# Minibinder variants against a Marinilabiliaceae DUF3108 protein

The target is a DUF3108 domain-containing protein from Marinilabiliaceae, and the sequence shown may be a single domain of it. The binding site consists mainly of β-strands and nearby loops, with a strand edge available for backbone pairing.

Target sequence: MALICLLPFNGQAQCVSFAKNVAKPKLGNFVHDGNYNATILGVGETAELYKTFFEGQTYRVSVTKIDKLPNIHFRLIDKENNVIFDNKDHHYADIWDFTVKSTQMLVLKLKVLDDYQSENPSVTKGCVAVLFGIKK

Starting minibinder, 83 residues: LTEKQKKEVKAAYKKGTPVLFPGVSNMEQVMELEKKVLEVLKEIPGAEEKIKQGKVILSFMFRVDPKKGKADSVILQVVVLNN

Folding the sequences together gives this model.
Amino acid sequence: MALICLLPFNGQAQCVSFAKNVAKPKLGNFVHDGNYNATILGVGETAELYKTFFEGQTYRVSVTKIDKLPNIHFRLIDKENNVIFDNKDHHYADIWDFTVKSTQMLVLKLKVLDDYQSENPSVTKGCVAVLFGIKK
Amino acid sequence: LTEKQKKEVKAAYKKGTPVLFPGVSNMEQVMELEKKVLEVLKEIPGAEEKIKQGKVILSFMFRVDPKKGKADSVILQVVVLNN
Repeated sequence: MALICLLPFNGQAQCVSFAKNVAKPKLGNFVHDGNYNATILGVGETAELYKTFFEGQTYRVSVTKIDKLPNIHFRLIDKENNVIFDNKDHHYADIWDFTVKSTQMLVLKLKVLDDYQSENPSVTKGCVAVLFGIKK
Repeated sequence: LTEKQKKEVKAAYKKGTPVLFPGVSNMEQVMELEKKVLEVLKEIPGAEEKIKQGKVILSFMFRVDPKKGKADSVILQVVVLNN
């Protein structure tokens, strides 16, 4: 196989080092689930990540961006469109610890905000990493 | 799933290679896809036990382009924990 990093998602390959070195430490003592969900996103772009979470485990989610990007709005949403967590209500926090009432799939929807507070328009994209950890 | 897709899913389990699934764009479709992927993985010796233990982590991701709308395909990644 050619390097996995050379598949159509080259942005993911470019951001793996960021995910490992910048984002993963934010999980603290939560055990990383092994997925490095990272890609380059521009201002106003969104991404969605679907994952099944198991009852009886406590999870940490970390949504990490390079410093120059605007804040990231993210939500965790269930199959019935109930918003489990919205970081807008928590000062755009980039970390949240949670449990689920039953084993279920959630979607994490994120958006790089387009509030235009950057002085340089050419700094409009960069790495964003979404990592999950499990509390021991 | 097609026979090609089944081979790719098994490779994702064994080698971690990502798998592209066209025609998937919403939660219900991803949930249905997850069920089909898990059935294929159970054909691999030892995988059903690891699935029951929660040691097989599936992640489905796609981007939404604000001008083009939601992508109609999703990328599956599989991680197998070996503790």

All structures here are computed, and each effect on binding comes from a calculation on the interface rather than from an experiment.

In the starting design, binder strand 2 and the loop after it pair with the backbone of target T46, E48 and Y50. Binder helix 2 covers a largely hydrophobic patch around target Y50 and M105, while strand 3 reaches target F9, Q12, G34 and N35. Each mutant is made from and compared with the parent sequence, meaning the best design up to that point.

## V30Y

With V30Y in binder helix 2, predicted affinity is far lower, and the substitution is dropped. Binder V30 rests against target Y50 and M105, whereas the mutant cannot be placed reliably on the target. The likely explanation is that a tyrosine ring needs more room than this hydrophobic contact allows.

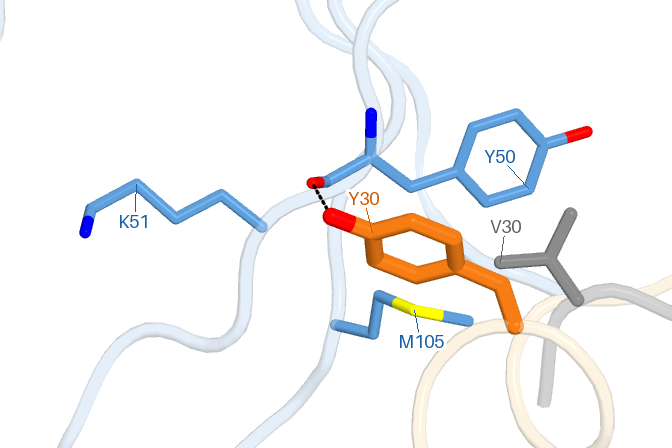
V30Y beside target Y50, K51 and M105, with the old side chain in gray, the new one in orange and target residues in blue. Throughout, dashed lines are the polar contacts of just the one model drawn; the discussion ignores those that don't recur across predictions.

## K15R + F60G

The calculation strongly disfavors K15R + F60G, so the parent sequence stands. Binder K15, in helix 1, has no consistent target contact. Binder F60, in strand 2, pairs with the backbone of target Y50 and lies against Y50 and M105. The mutant has no dependable binding mode. Glycine removes the ring and tends to destabilize strands, making F60G the likelier cause, although the substitutions are not separated.

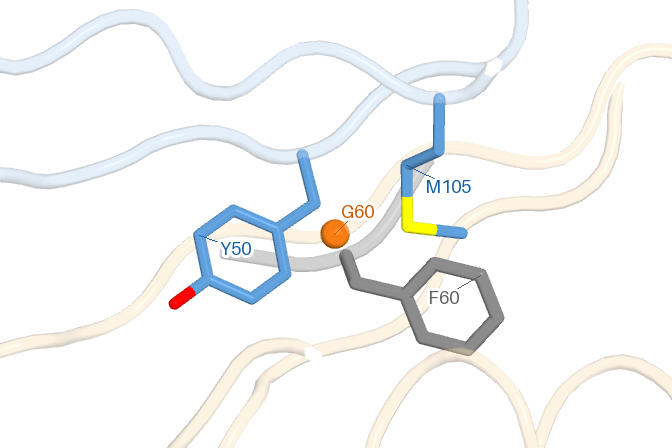
F60G with target Y50 and M105.

## V79A

V79A, in binder strand 3, ranks far higher and becomes the parent sequence. Valine contacts target G34 and N35, while alanine keeps only the G34 contact. Other binder residues gain: the I57 backbone hydrogen-bonds to target N35, S59 meets that same asparagine, and Q77 hydrogen-bonds to target N37. The smaller side chain appears to let the binder's sheet settle against this target loop.

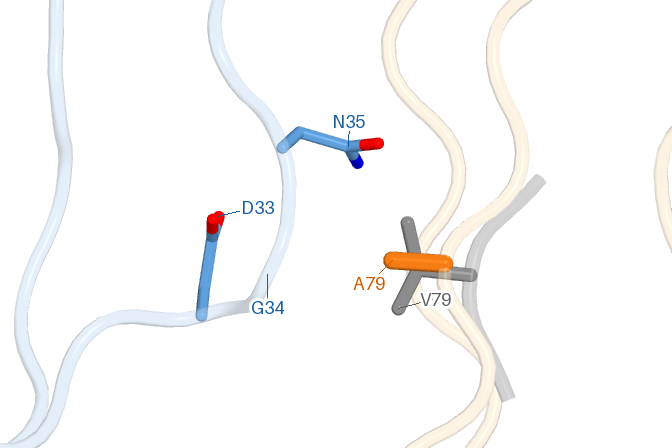
V79A next to target D33, G34 and N35.

## R63Y + A79K

The R63Y + A79K mutant is much less likely to bind, by the model, and is set aside. In strand 2, binder R63 contacts target L41 and forms a salt bridge with target E45; tyrosine makes no lasting contact. The new lysine still touches target G34, but binder I57 and S59 lose their interactions with target N35. Renewed bulk at position 79 could explain those losses, though either substitution may contribute to the outcome.

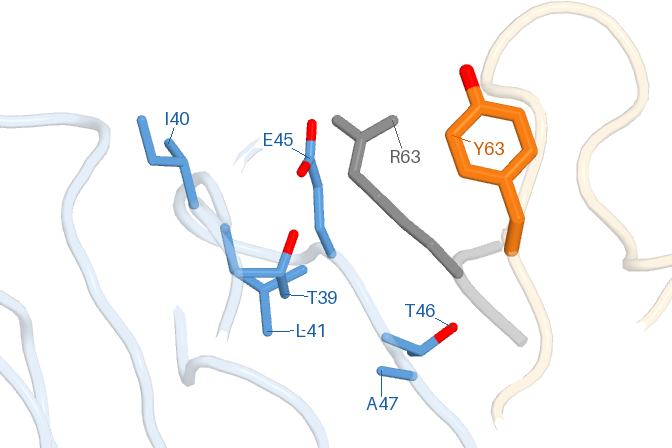
R63Y among target T39, I40, L41, E45, T46 and A47.

## R63P

R63P is predicted to be tolerated, with no clear gain, and is not carried forward. Proline gives up the interactions with target L41 and E45 and only grazes target T46 and A47. This suggests that the arginine's salt bridge adds little, and points toward A79K as the larger problem in the preceding mutant.

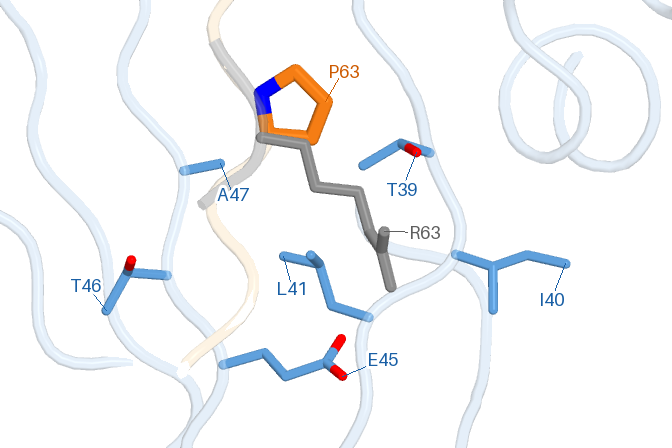
R63P and nearby target residues, including L41, E45, T46 and A47.

## L81A

Predicted affinity is about the same with L81A, and the parent sequence is kept. Leucine, in a binder loop, leans on target D33, while alanine has no persistent contact. A hydrophobic side chain and a charged aspartate are a poor match, which may be why the contact is dispensable.

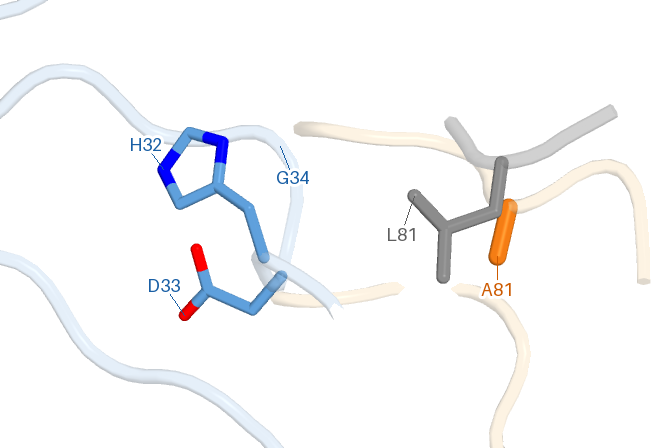
L81A near target H32, D33 and G34.

## F60M + M61K

F60M + M61K is predicted to be severely damaging and is discarded. In the parent sequence, binder F60 pairs with the backbone of target Y50, and binder M61 touches target T39. The mutant yields no reliable complex. Losing an aromatic ring or adding a charge in the middle of strand 2 could disturb the pairing, but the two effects cannot be told apart.

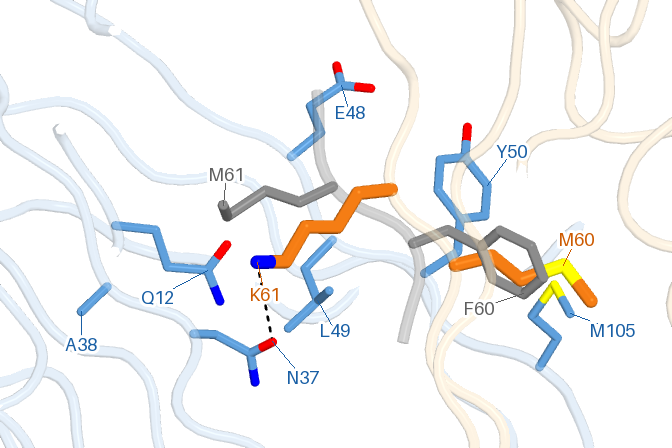
F60M + M61K with target Q12, N37, A38, E48, L49, Y50 and M105.

## E34P + Q77H

E34P + Q77H ranks far lower, leaving the parent sequence in place. Binder E34 hydrogen-bonds to target T52 and contacts M105, and binder Q77 hydrogen-bonds to target Q12 and N37. The mutant's placement is too uncertain to assign contacts. Proline plausibly distorts helix 2, and histidine may not reproduce glutamine's hydrogen bonds from strand 3, but neither is tested alone.

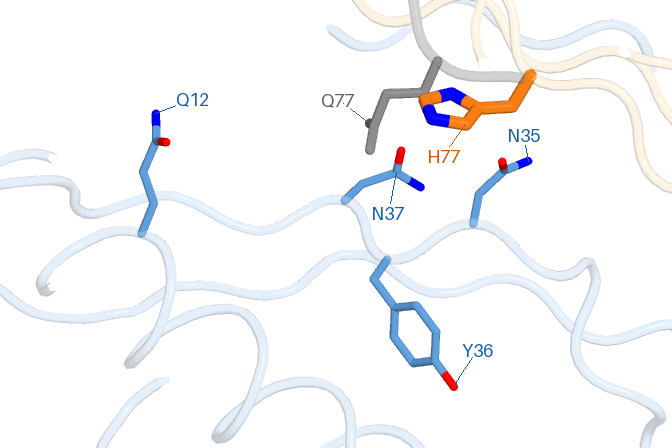
Q77H facing target Q12, N35, Y36 and N37.

## G54N + R63K

G54N + R63K is favored by the calculation, and both substitutions enter the parent sequence. Binder G54, in a loop, has no regular partner, whereas asparagine reaches target F54. At binder position 63, lysine trades the arginine's interactions with target L41 and E45 for glancing contacts with T39 and T46. The adjacent binder V64 gains contact with target T46. The benefit could come from either site or both.

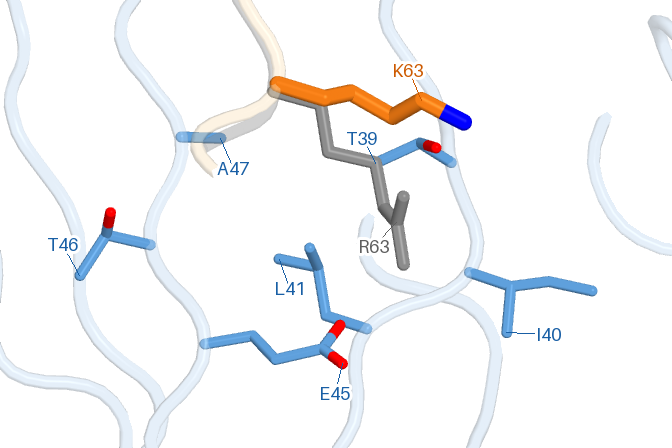
R63K with surrounding target residues, including T39, L41, E45 and T46.

## N26L + F60L

Predicted affinity is much lower for N26L + F60L, which is not retained. Binder N26, in the loop before helix 2, brushes target Y50, and leucine there loses that contact. Binder L60 keeps the backbone hydrogen bond to target Y50, and binder M27 gains contact with target D78. These small shifts do not explain so large a drop. Every mutant replacing F60 fares badly, suggesting that the ring matters, but each also carries another substitution.

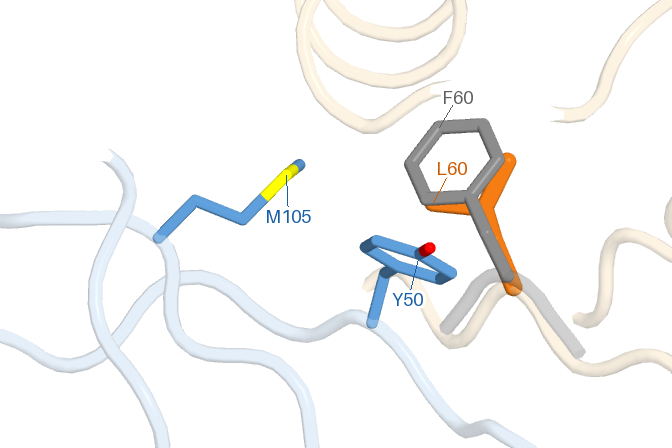
F60L beside target Y50 and M105.

## A79V

The reversion A79V is strongly disfavored by the calculation, so alanine stays. Valine again contacts target G34 and N35, and binder F60 regains contact with target Y50. However, binder I57 and S59 disengage from target N35, and binder Q77 loses its hydrogen bond to target N37. These are the interactions that came with V79A, supporting the idea that valine holds its neighbors away from the loop.

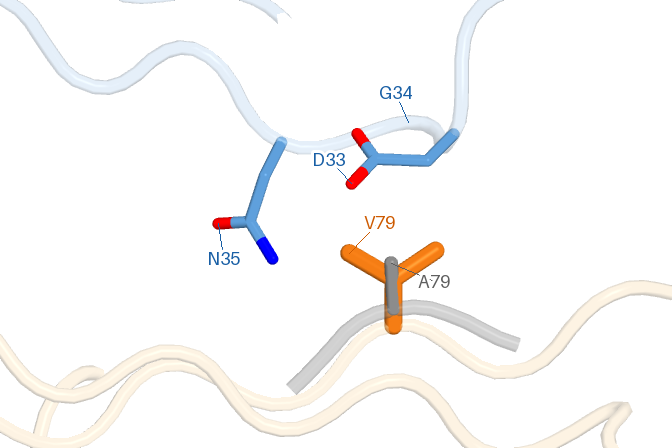
A79V alongside target D33, G34 and N35.

## A79Q

A79Q makes the design far less likely to bind, by the model, and is dropped. Glutamine still meets target G34, but binder I57 loses its contact with target D33 and its hydrogen bond to N35, and binder S59 also leaves target N35. Since polar glutamine and nonpolar valine cause similar losses, size seems more important here than polarity.

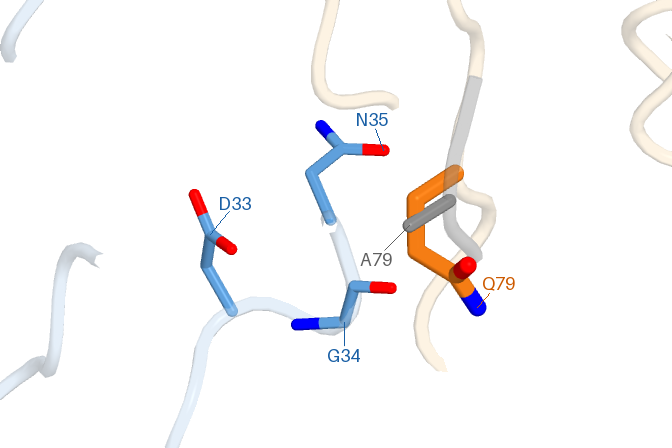
A79Q at the target loop containing D33, G34 and N35.

## M31E + M61F

M31E + M61F ranks about level with the parent sequence and is not adopted. In helix 2, binder M31 lies against target K79 and M105; glutamate keeps the M105 contact and forms a salt bridge with that lysine. At binder position 61, phenylalanine retains target N37 and T39 and adds A38, A47, E48 and L49. Binder F60 also picks up target Y50. The broader interface brings no net predicted benefit, perhaps because partly burying a charge offsets the gains.

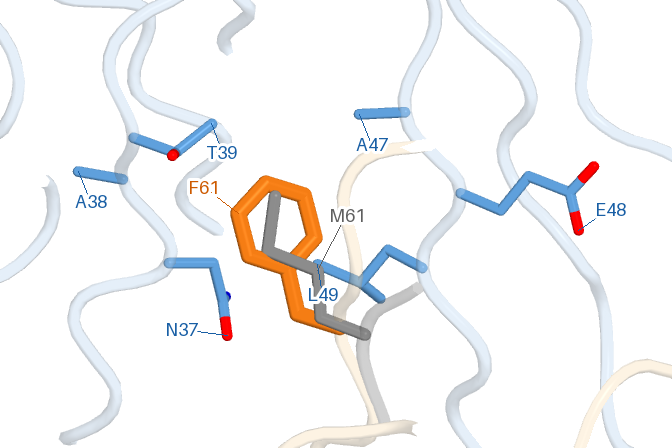
M61F among target N37, A38, T39, A47, E48 and L49.

## F62G

F62G, in binder strand 2, is predicted to be advantageous and joins the parent sequence. The ring's contacts with target E48 and Y50 disappear, while the backbone hydrogen bond to E48 remains. Binder F60 now contacts target Y50, binder M61 reaches target A38, and binder Q77 hydrogen-bonds to the backbone of target Y36. Binder S59 and L81 lose contact with target N35 and D33, respectively. Removing the ring may let neighboring residues fit better, outweighing glycine's usual cost in a strand.

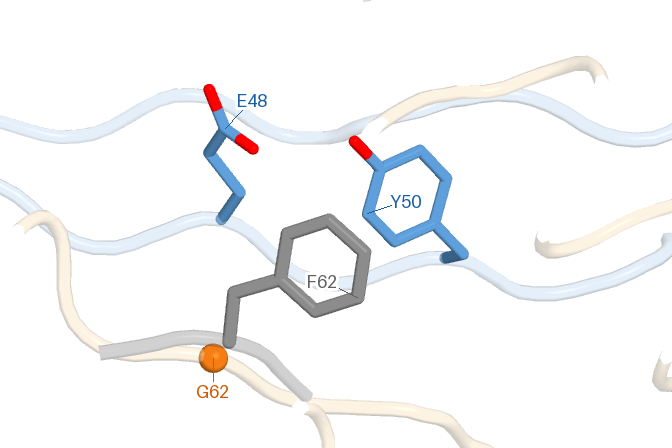
F62G opposite target E48 and Y50.

## N26S + E34R

N26S + E34R leaves predicted affinity essentially unchanged and is not kept. Serine, like asparagine, only skims target Y50. Arginine preserves the glutamate's hydrogen bond to target T52 and contact with M105, and also lies along T52. Binder S59 regains target N35, while binder M61 loses target A38. Tolerance of a charge reversal suggests that reach and hydrogen bonding matter more than charge at binder position 34.

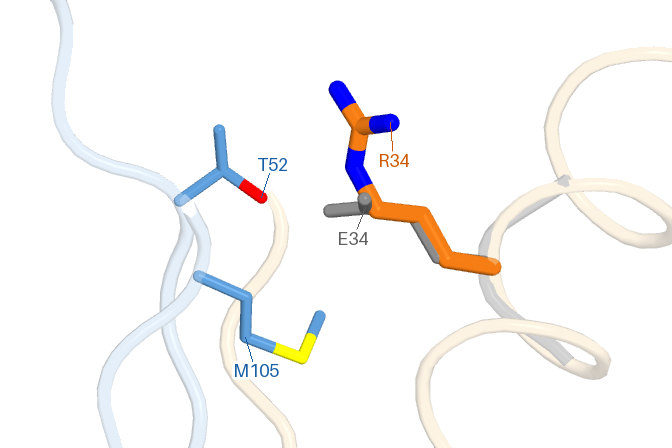
E34R with target T52 and M105.

## Q77L

The calculation is neutral toward Q77L, so glutamine remains. Binder Q77 hydrogen-bonds to target Q12, N37 and the backbone of Y36. Leucine instead nestles against those residues and target N35, and binder L81 returns to target D33. Close nonpolar contact apparently compensates for the missing hydrogen bonds.

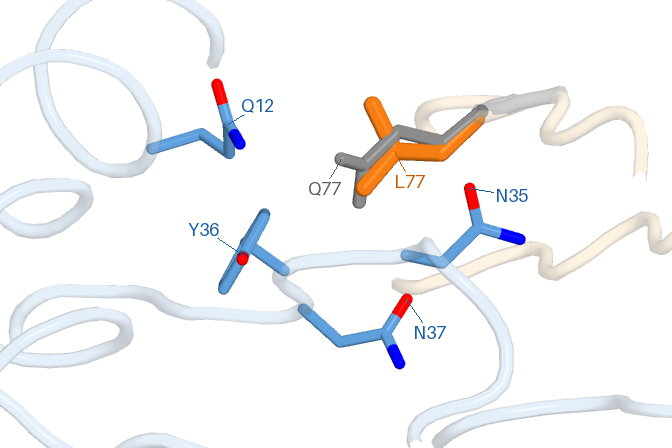
Q77L beside target Q12, N35, Y36 and N37.

## V78K

V78K, in binder strand 3, ranks lower and is set aside. Both valine and lysine make only marginal contact with target N35. The losses occur elsewhere: binder F60 parts from target Y50, and binder Q77 no longer hydrogen-bonds to target N37. The effect is probably indirect, with the sheet shifting when a strand-favoring valine gives way to a long, charged residue.

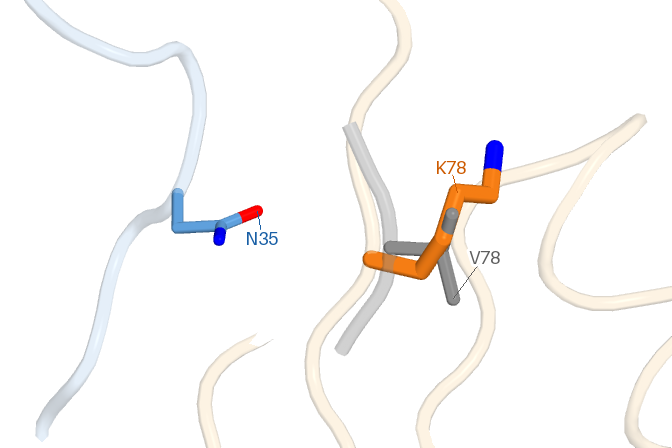
V78K near target N35.

## I75K

By the model, the I75K mutant is about as likely to bind as the parent sequence, which is retained. In strand 3, isoleucine sits against target F9, while lysine only lightly meets target Q12. Binder S59 gains a hydrogen bond to target N35 and binder L81 contacts target D33, but binder M61 loses target A38. The hydrophobic contact with F9 seems either minor or offset by these adjustments.

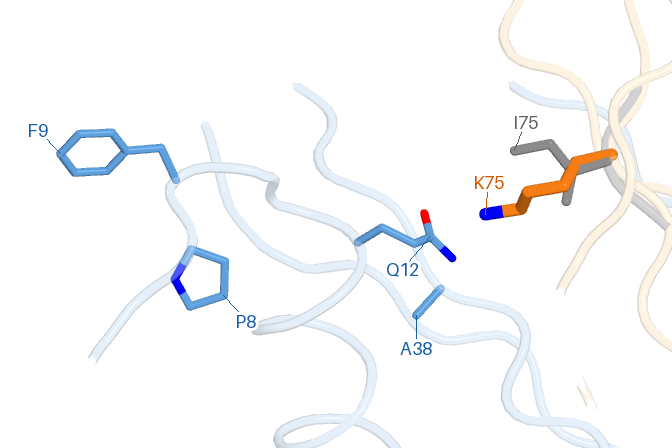
I75K with target P8, F9, Q12 and A38.

## P18V + A79S

P18V + A79S is predicted to be tolerated, without enough change to replace the parent sequence. In a binder loop, valine makes fuller contact with target F9 than proline does. Serine keeps alanine's contact with target G34 and backbone hydrogen bond to N35, and adds a hydrogen bond to the backbone of target D33. Binder S59 and Q77 gain interactions with target N35, and binder I75 with target Q12. The result fits a preference for small residues at binder position 79.

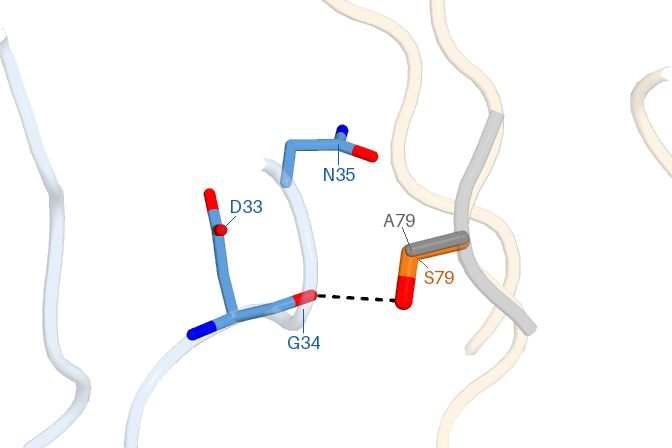
A79S next to target D33, G34 and N35.

## The design carrying G54N + F62G + R63K + V79A

The best design in the series carries G54N + F62G + R63K + V79A. It ranks far higher than the starting design, and its interface is predicted with confidence.

Final sequence: LTEKQKKEVKAAYKKGTPVLFPGVSNMEQVMELEKKVLEVLKEIPGAEEKIKQNKVILSFMGKVDPKKGKADSVILQVAVLNN

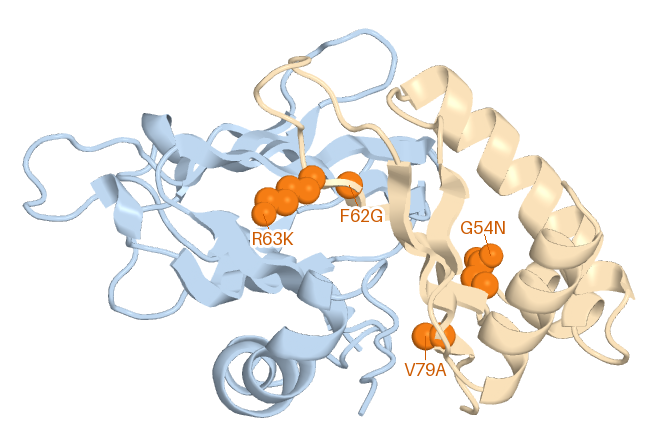
The whole final complex, with the target in pale blue, the binder in pale orange and side chains that differ from the start as orange spheres.

## What this target wants from a binder

The predictions favor backbone pairing from binder positions 60, 62 and 64 to target Y50, E48 and T46. Phenylalanine is the safest choice at 60, although the evidence comes from double mutants, and glycine is favored over phenylalanine at 62. Position 61 accommodates methionine or, alongside M31E, phenylalanine. Position 63 is more permissive: binder K63 forms a salt bridge with target E45 in the final model, yet proline is tolerated in place of arginine.

On helix 2, binder M27, V30 and M31 cover the patch around target Y50 and M105 with nonpolar side chains, and compact valine is strongly preferred to tyrosine at 30. A long polar residue of either charge at binder position 34 can reach target T52. Binder N54 adds contact with target F54 and is favored together with K63.

The clearest preference is for a small residue at binder position 79, alanine or possibly serine, which appears to let binder I57 and Q77 engage the target loop from D33 to N37. Glutamine and leucine both suit binder position 77. The calculations argue against valine or larger residues at binder position 79, tyrosine at 30 and lysine at 78, and, less certainly, against proline at 34, lysine at 61 or loss of the F60 ring.